Biochemist: The target is the ascorbate-specific PTS system EIIA component from Atopobiaceae.

Target sequence: MADSQKFAFQDMLKVENIQILDSVQDWREGVRVSLDPLVKGGYAEQRYADNVVKDIESVGPYVVLTDDIALIHARPEEGAIKTQMGLLLLRKPVQFEGSDSCVTLLFALSAEDPNSHVDAIKVLATFCMDESKVARLKESETPEEIYHLLIAESEATDRAGESVLSASE

Starting minibinder: QYFSERELRMIRAMYKALKYDGVDYEDARSFLDFIKKRIREEYEDEEEVKEYKEEVKELFEEVFDEEEQ

Structural biologist: Every structure and binding outcome here is a computed prediction, with no measurement behind it.

Biochemist: The first candidate is Y20R, in the binder's first helix. The tyrosine lies against target Y62, and its backbone hydrogen-bonds to target R75. What does arginine do?

Structural biologist: It is predicted to be neutral, so the parent sequence stays. Arginine keeps the Y62 contact and forms a salt bridge with target D55, but also brings positive charge near R75. Attraction and repulsion may roughly cancel.

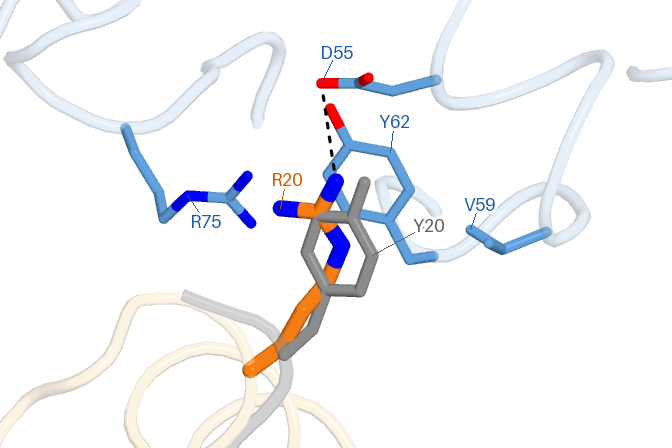
Y20R near target D55, Y62 and R75, with the old side chain gray, the new one orange and target residues blue. In every panel, a dashed line is a polar contact in that particular model; the text goes by what most predictions agree on, which may be fewer bonds.

Biochemist: What about G22M? This glycine, in the loop after the first helix, only grazes target R75.

Structural biologist: The substitution is predicted to be deleterious and is dropped. Methionine reaches target D55, Y62 and R75, and its backbone bonds to H73. However, the binder shifts: its I11 loses target M129, and its M14 loses L65 and I121. Accommodating a side chain here seems to cost hydrophobic packing elsewhere.

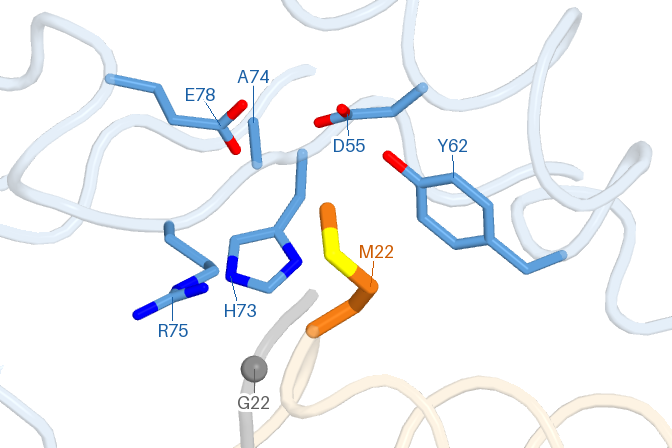
G22M near target D55, Y62, H73 and R75, with the old binder laid onto the new pose.

Biochemist: In the second helix, binder F34 rests against target K122, T126 and T157. How does F34V fare?

Structural biologist: The prediction is deleterious, so phenylalanine stays. Valine retains only K122, and new contacts from binder I35 and R38 to target M129 do not compensate. A short, branched side chain is probably a poor replacement for a flat ring.

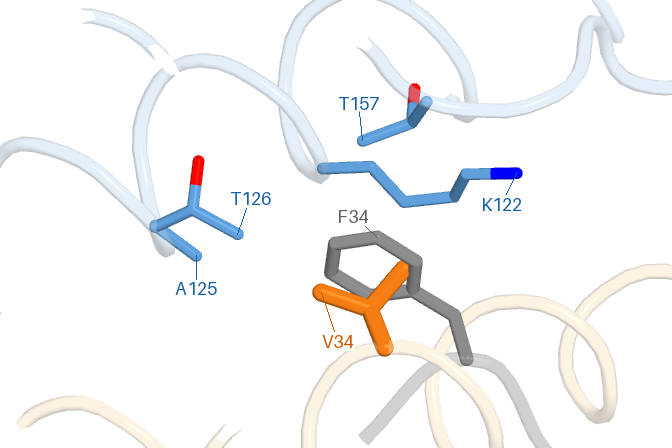
F34V beside target K122, A125, T126 and T157.

Biochemist: Next is R9L, in the first helix, where the binder's arginine skims target L65, T66 and D67.

Structural biologist: That is predicted to be neutral and is not kept. Leucine just brushes L65, and binder R6 loses its salt bridge with target D68. Position 9 appears too peripheral for a hydrophobic side chain to bury much surface.

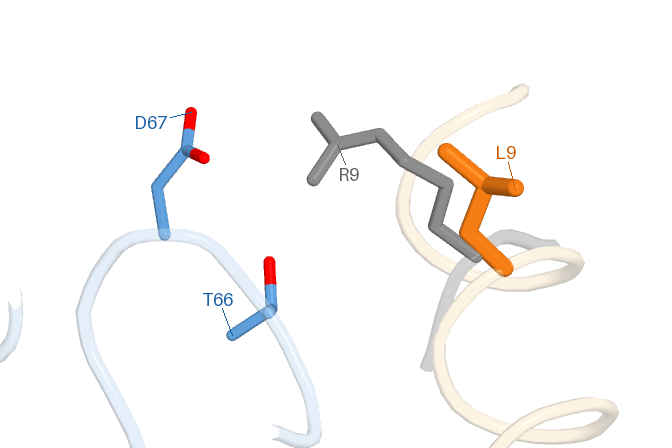
R9L beside target T66 and D67.

Biochemist: And F34H, again replacing the ring that meets target K122, T126 and T157?

Structural biologist: Here the predicted effect is neutral, leaving the parent sequence as it is. Histidine holds on to K122 and T157 and hydrogen-bonds to T126. A flat ring, even a polar one, seems to suit this patch of lysine and threonines.

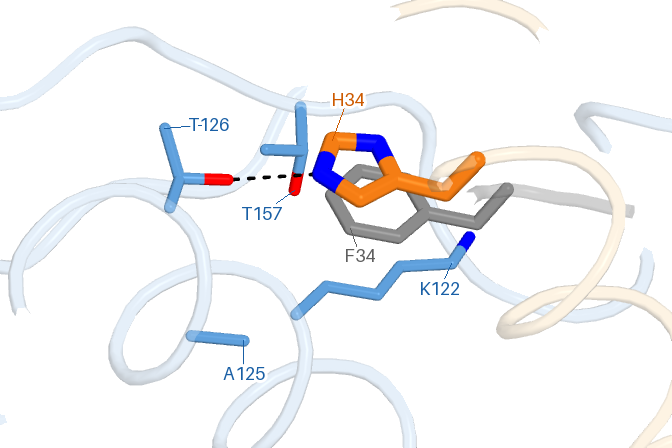
F34H with target K122, A125, T126 and T157.

Biochemist: F34I puts isoleucine against those same three target residues. What happens?

Structural biologist: It is predicted to be strongly deleterious and is discarded. No reliable bound arrangement emerges, so contacts cannot explain the result. Like valine, though, isoleucine branches at its beta carbon, which suggests that shape matters more here than hydrophobicity.

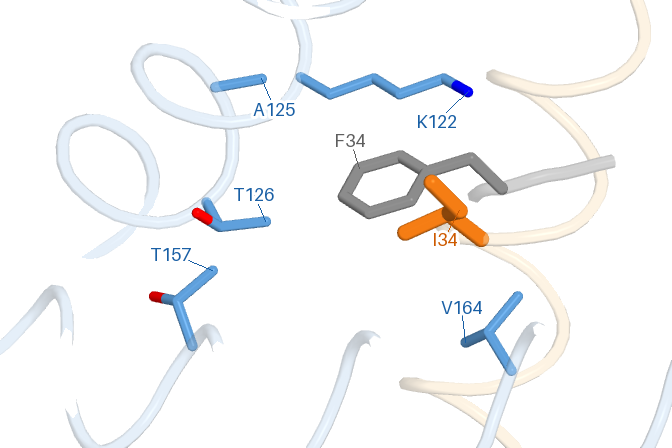
F34I with target K122, A125, T126, T157 and V164.

Biochemist: Binder R6, early in the first helix, forms a salt bridge with target D68, hydrogen-bonds to the backbone of C128 and M129, and leans on E131. What does R6N do?

Structural biologist: It is predicted to be neutral and is not adopted. Asparagine gives up those bonds and makes only glancing contact with target T66, D67 and E131. The arginine's polar interactions may be worth little because water competes for the same partners.

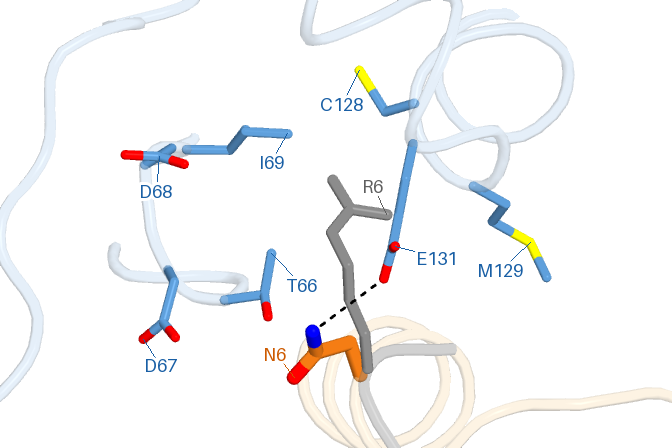
R6N near target D68, C128, M129 and E131.

Biochemist: How about R6T, replacing that same arginine between target D68, C128, M129 and E131?

Structural biologist: Again the prediction is neutral, and arginine remains. Threonine hardly reaches target T66 and E131, while binder E7 loses target M129 and binder M14 loses L124. With two short replacements tolerated, the long, charged side chain looks dispensable.

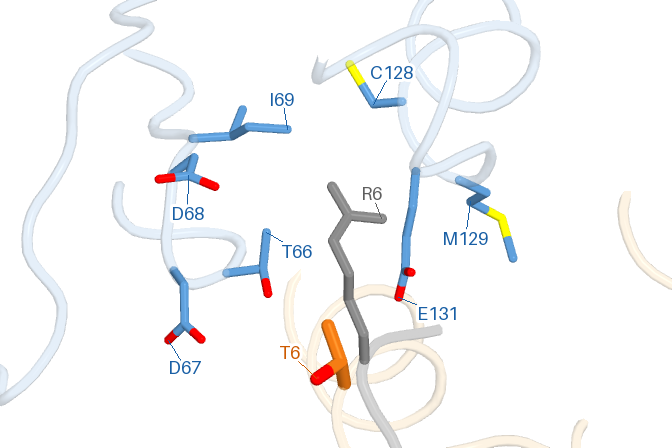
R6T near target T66, D68, C128, M129 and E131.

Biochemist: In the second helix, binder F31 covers target I121, K122 and A125. What is the outcome of F31M?

Structural biologist: It is predicted to be deleterious, so F31 stays. Methionine keeps I121 and K122 but misses A125. Binder M14 also loses target L65 and L124, and binder D21 loses its hydrogen bond to target H117. The broad, rigid ring probably both covers this patch and steadies the neighboring helix.

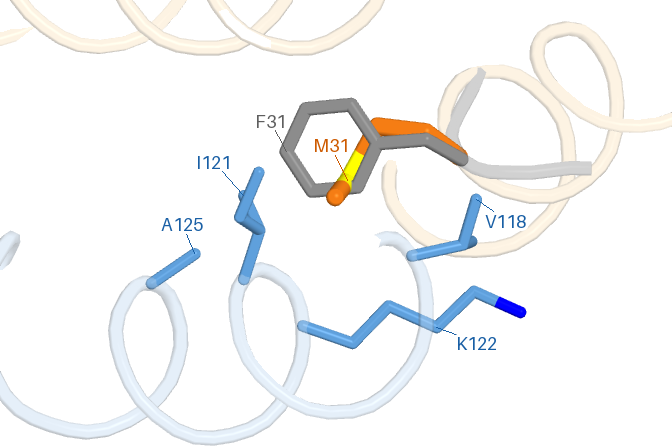
F31M against target V118, I121, K122 and A125.

Biochemist: G22Q returns to the loop glycine that sits lightly against target R75. How does it do?

Structural biologist: A strongly deleterious effect is predicted, and the candidate is set aside. The binder cannot be placed with confidence, so there are no contacts to interpret. Together with methionine, this suggests that the loop needs glycine's small size or unusual backbone freedom.

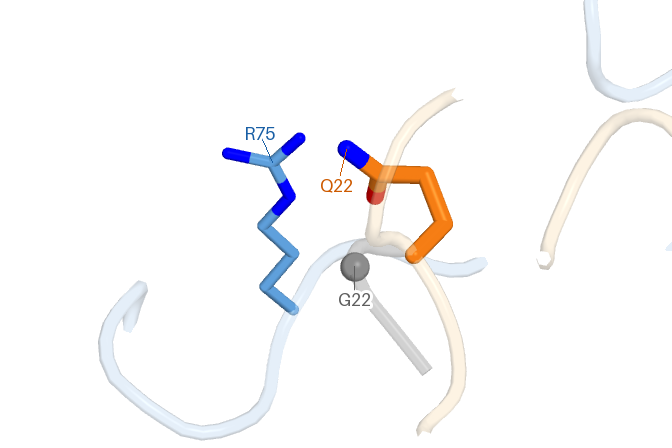
G22Q near target R75, with the variant laid onto the earlier design's pose.

Biochemist: What about F31D, at the ring lying over target I121, K122 and A125?

Structural biologist: This one is predicted to be deleterious and is not carried forward. The binder moves, and the new residue makes only a backbone hydrogen bond with K122. A small, charged side chain presumably cannot cover the nonpolar surface of I121 and A125.

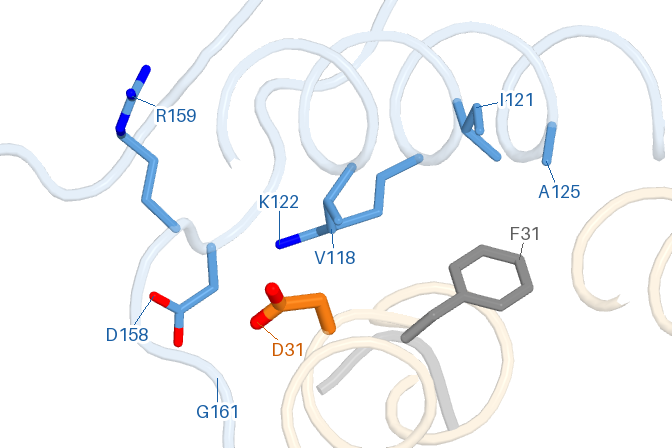
F31D near target V118, I121, K122 and A125.

Biochemist: Now Y20K, replacing the tyrosine that touches target Y62 and bonds through its backbone to R75.

Structural biologist: Lysine is predicted to be beneficial, and this candidate becomes the parent sequence. It forms a salt bridge with target D55 and still lies along Y62. Nearby, binder D21 settles against target H73 and R75, and binder V23 against H117. Arginine reaches D55 too, so the bridge alone is not the explanation; lysine's smaller charged tip may fit better in this corner.

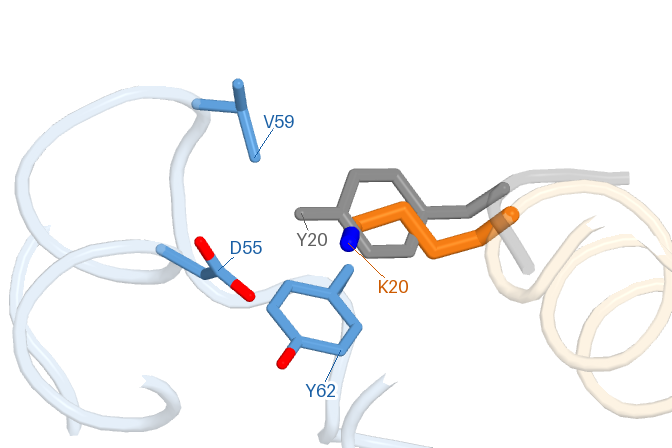
Y20K with target D55, V59 and Y62.

Biochemist: On that background, what does E7N do? The binder's glutamate, in the first helix, rests on target M129.

Structural biologist: The substitution is predicted to be beneficial and joins Y20K in the parent sequence. Asparagine keeps the M129 contact and adds a hydrogen bond to its backbone, plausibly because an amide can donate one and a carboxylate cannot. The gain comes even though binder R6 loses its own bond to M129, binder F34 slips off target T126 and T157, and binder K20 nears the like charge of target R75.

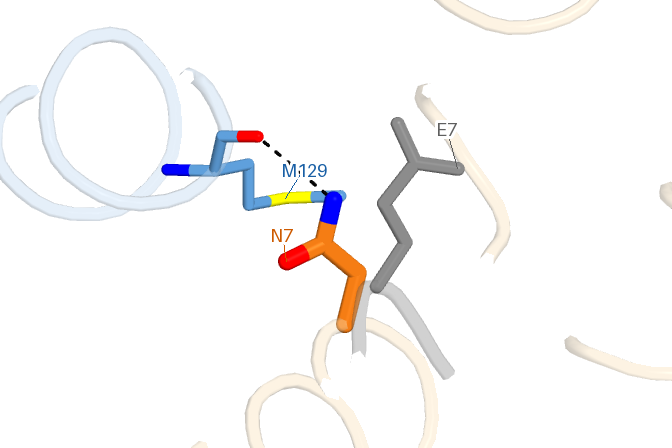
E7N beside target M129.

Biochemist: Then D21A, at the end of the first helix. The aspartate hydrogen-bonds to target H73 and H117 and presses against R75 and H117.

Structural biologist: Alanine is predicted to be beneficial, so it is carried forward as well. It retains only a contact with H117, and binder R6 loses its salt bridge to target D68. The contacts do not explain the gain. Perhaps stripping water from the aspartate costs more than its hydrogen bonds repay, or alanine's preference for helices helps.

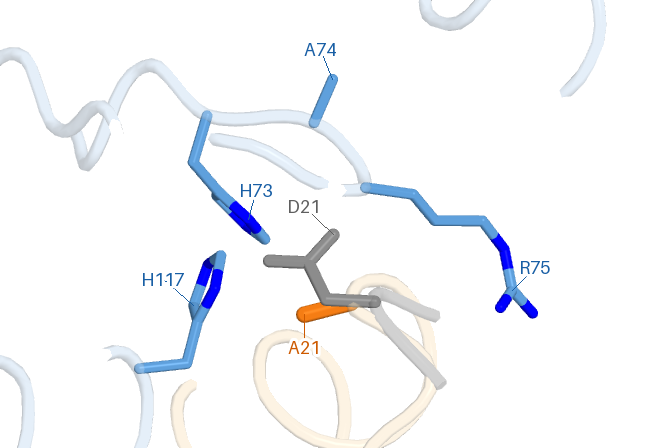
D21A among target H73, A74, R75 and H117.

Biochemist: Binder S30, in the second helix, hydrogen-bonds to target K122. What comes of S30G?

Structural biologist: The predicted result is neutral, and serine is retained. Glycine loses the bond and scarcely meets K122. A hydrogen bond to a flexible surface lysine probably contributes little.

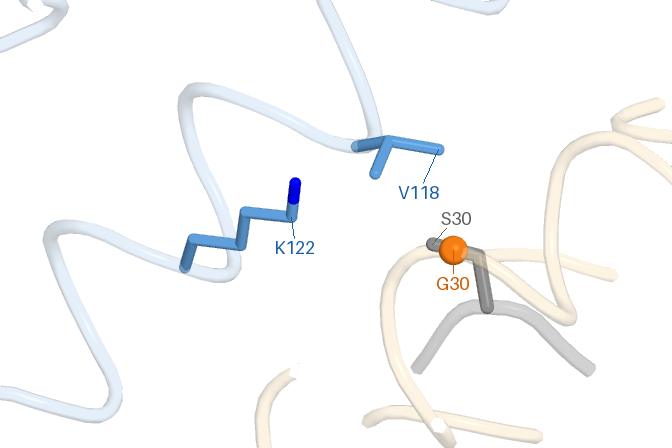
S30G near target V118 and K122.

Biochemist: In the current parent sequence, binder R9 forms a salt bridge with target D67. How does R9K compare?

Structural biologist: It is predicted to be neutral, so nothing changes. Lysine drops the bridge and only brushes target L65 and T66. As with leucine, the identity of this edge residue seems to matter little.

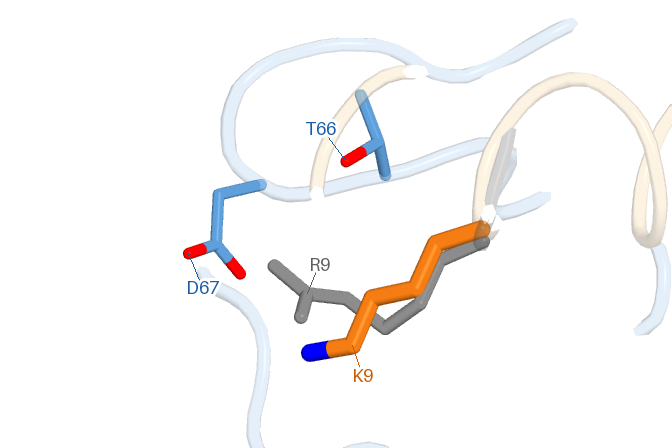
R9K beside target T66 and D67.

Biochemist: And A13N? The binder's alanine, midway along the first helix, sits against target L65.

Structural biologist: The prediction is neutral, and alanine stays. Asparagine keeps the L65 contact and hydrogen-bonds to its backbone, while binder R6 and R9 pick up target T66. These gains may be offset by asparagine's weaker tendency to form a helix.

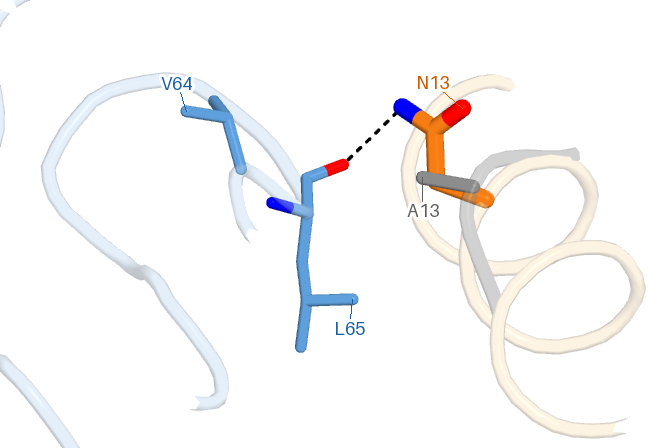
A13N beside target V64 and L65.

Biochemist: Which design comes out best overall?

Structural biologist: The one carrying E7N/Y20K/D21A. It is predicted to be far better than the starting design, and its interface is modelled with confidence.

Final sequence: QYFSERNLRMIRAMYKALKKAGVDYEDARSFLDFIKKRIREEYEDEEEVKEYKEEVKELFEEVFDEEEQ

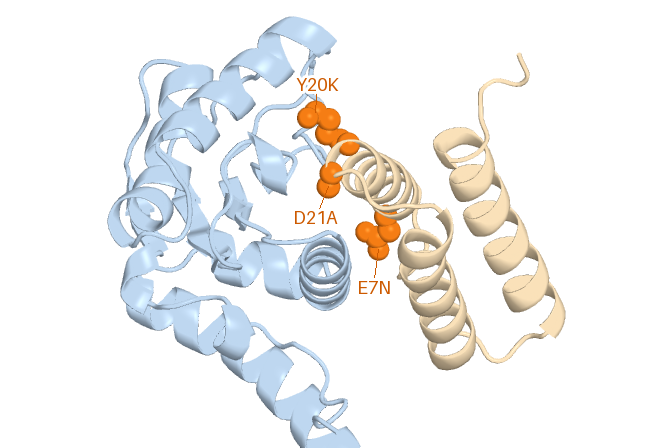
The whole final complex, with the target pale blue, the binder pale orange and the side chains that differ from the start as orange spheres.

Biochemist: So what does this target want from a binder?

Structural biologist: The predictions favor a hydrophobic center. Binder M10, I11, M14, L18, V23 and F31 cover a target surface that includes L65, V118, I121, L124, A125, C128 and M129. Of those binder positions, only 31 is varied, and phenylalanine does better there than methionine or aspartate; the others are implicated by contacts alone. Beside target K122, position 34 favors a flat ring, either phenylalanine or histidine.

Around that center, the predictions favor asparagine at binder position 7 to bond with the backbone of target M129, lysine at 20 to pair with target D55, and a small, uncharged alanine at 21 against target H117. Binder positions 6, 9, 13 and 30 tolerate the replacements tried, so an extra hydrogen bond or salt bridge is not automatically a gain. The changes to avoid are long side chains in place of binder G22, beta-branched residues at 34, and loss of the ring at 31.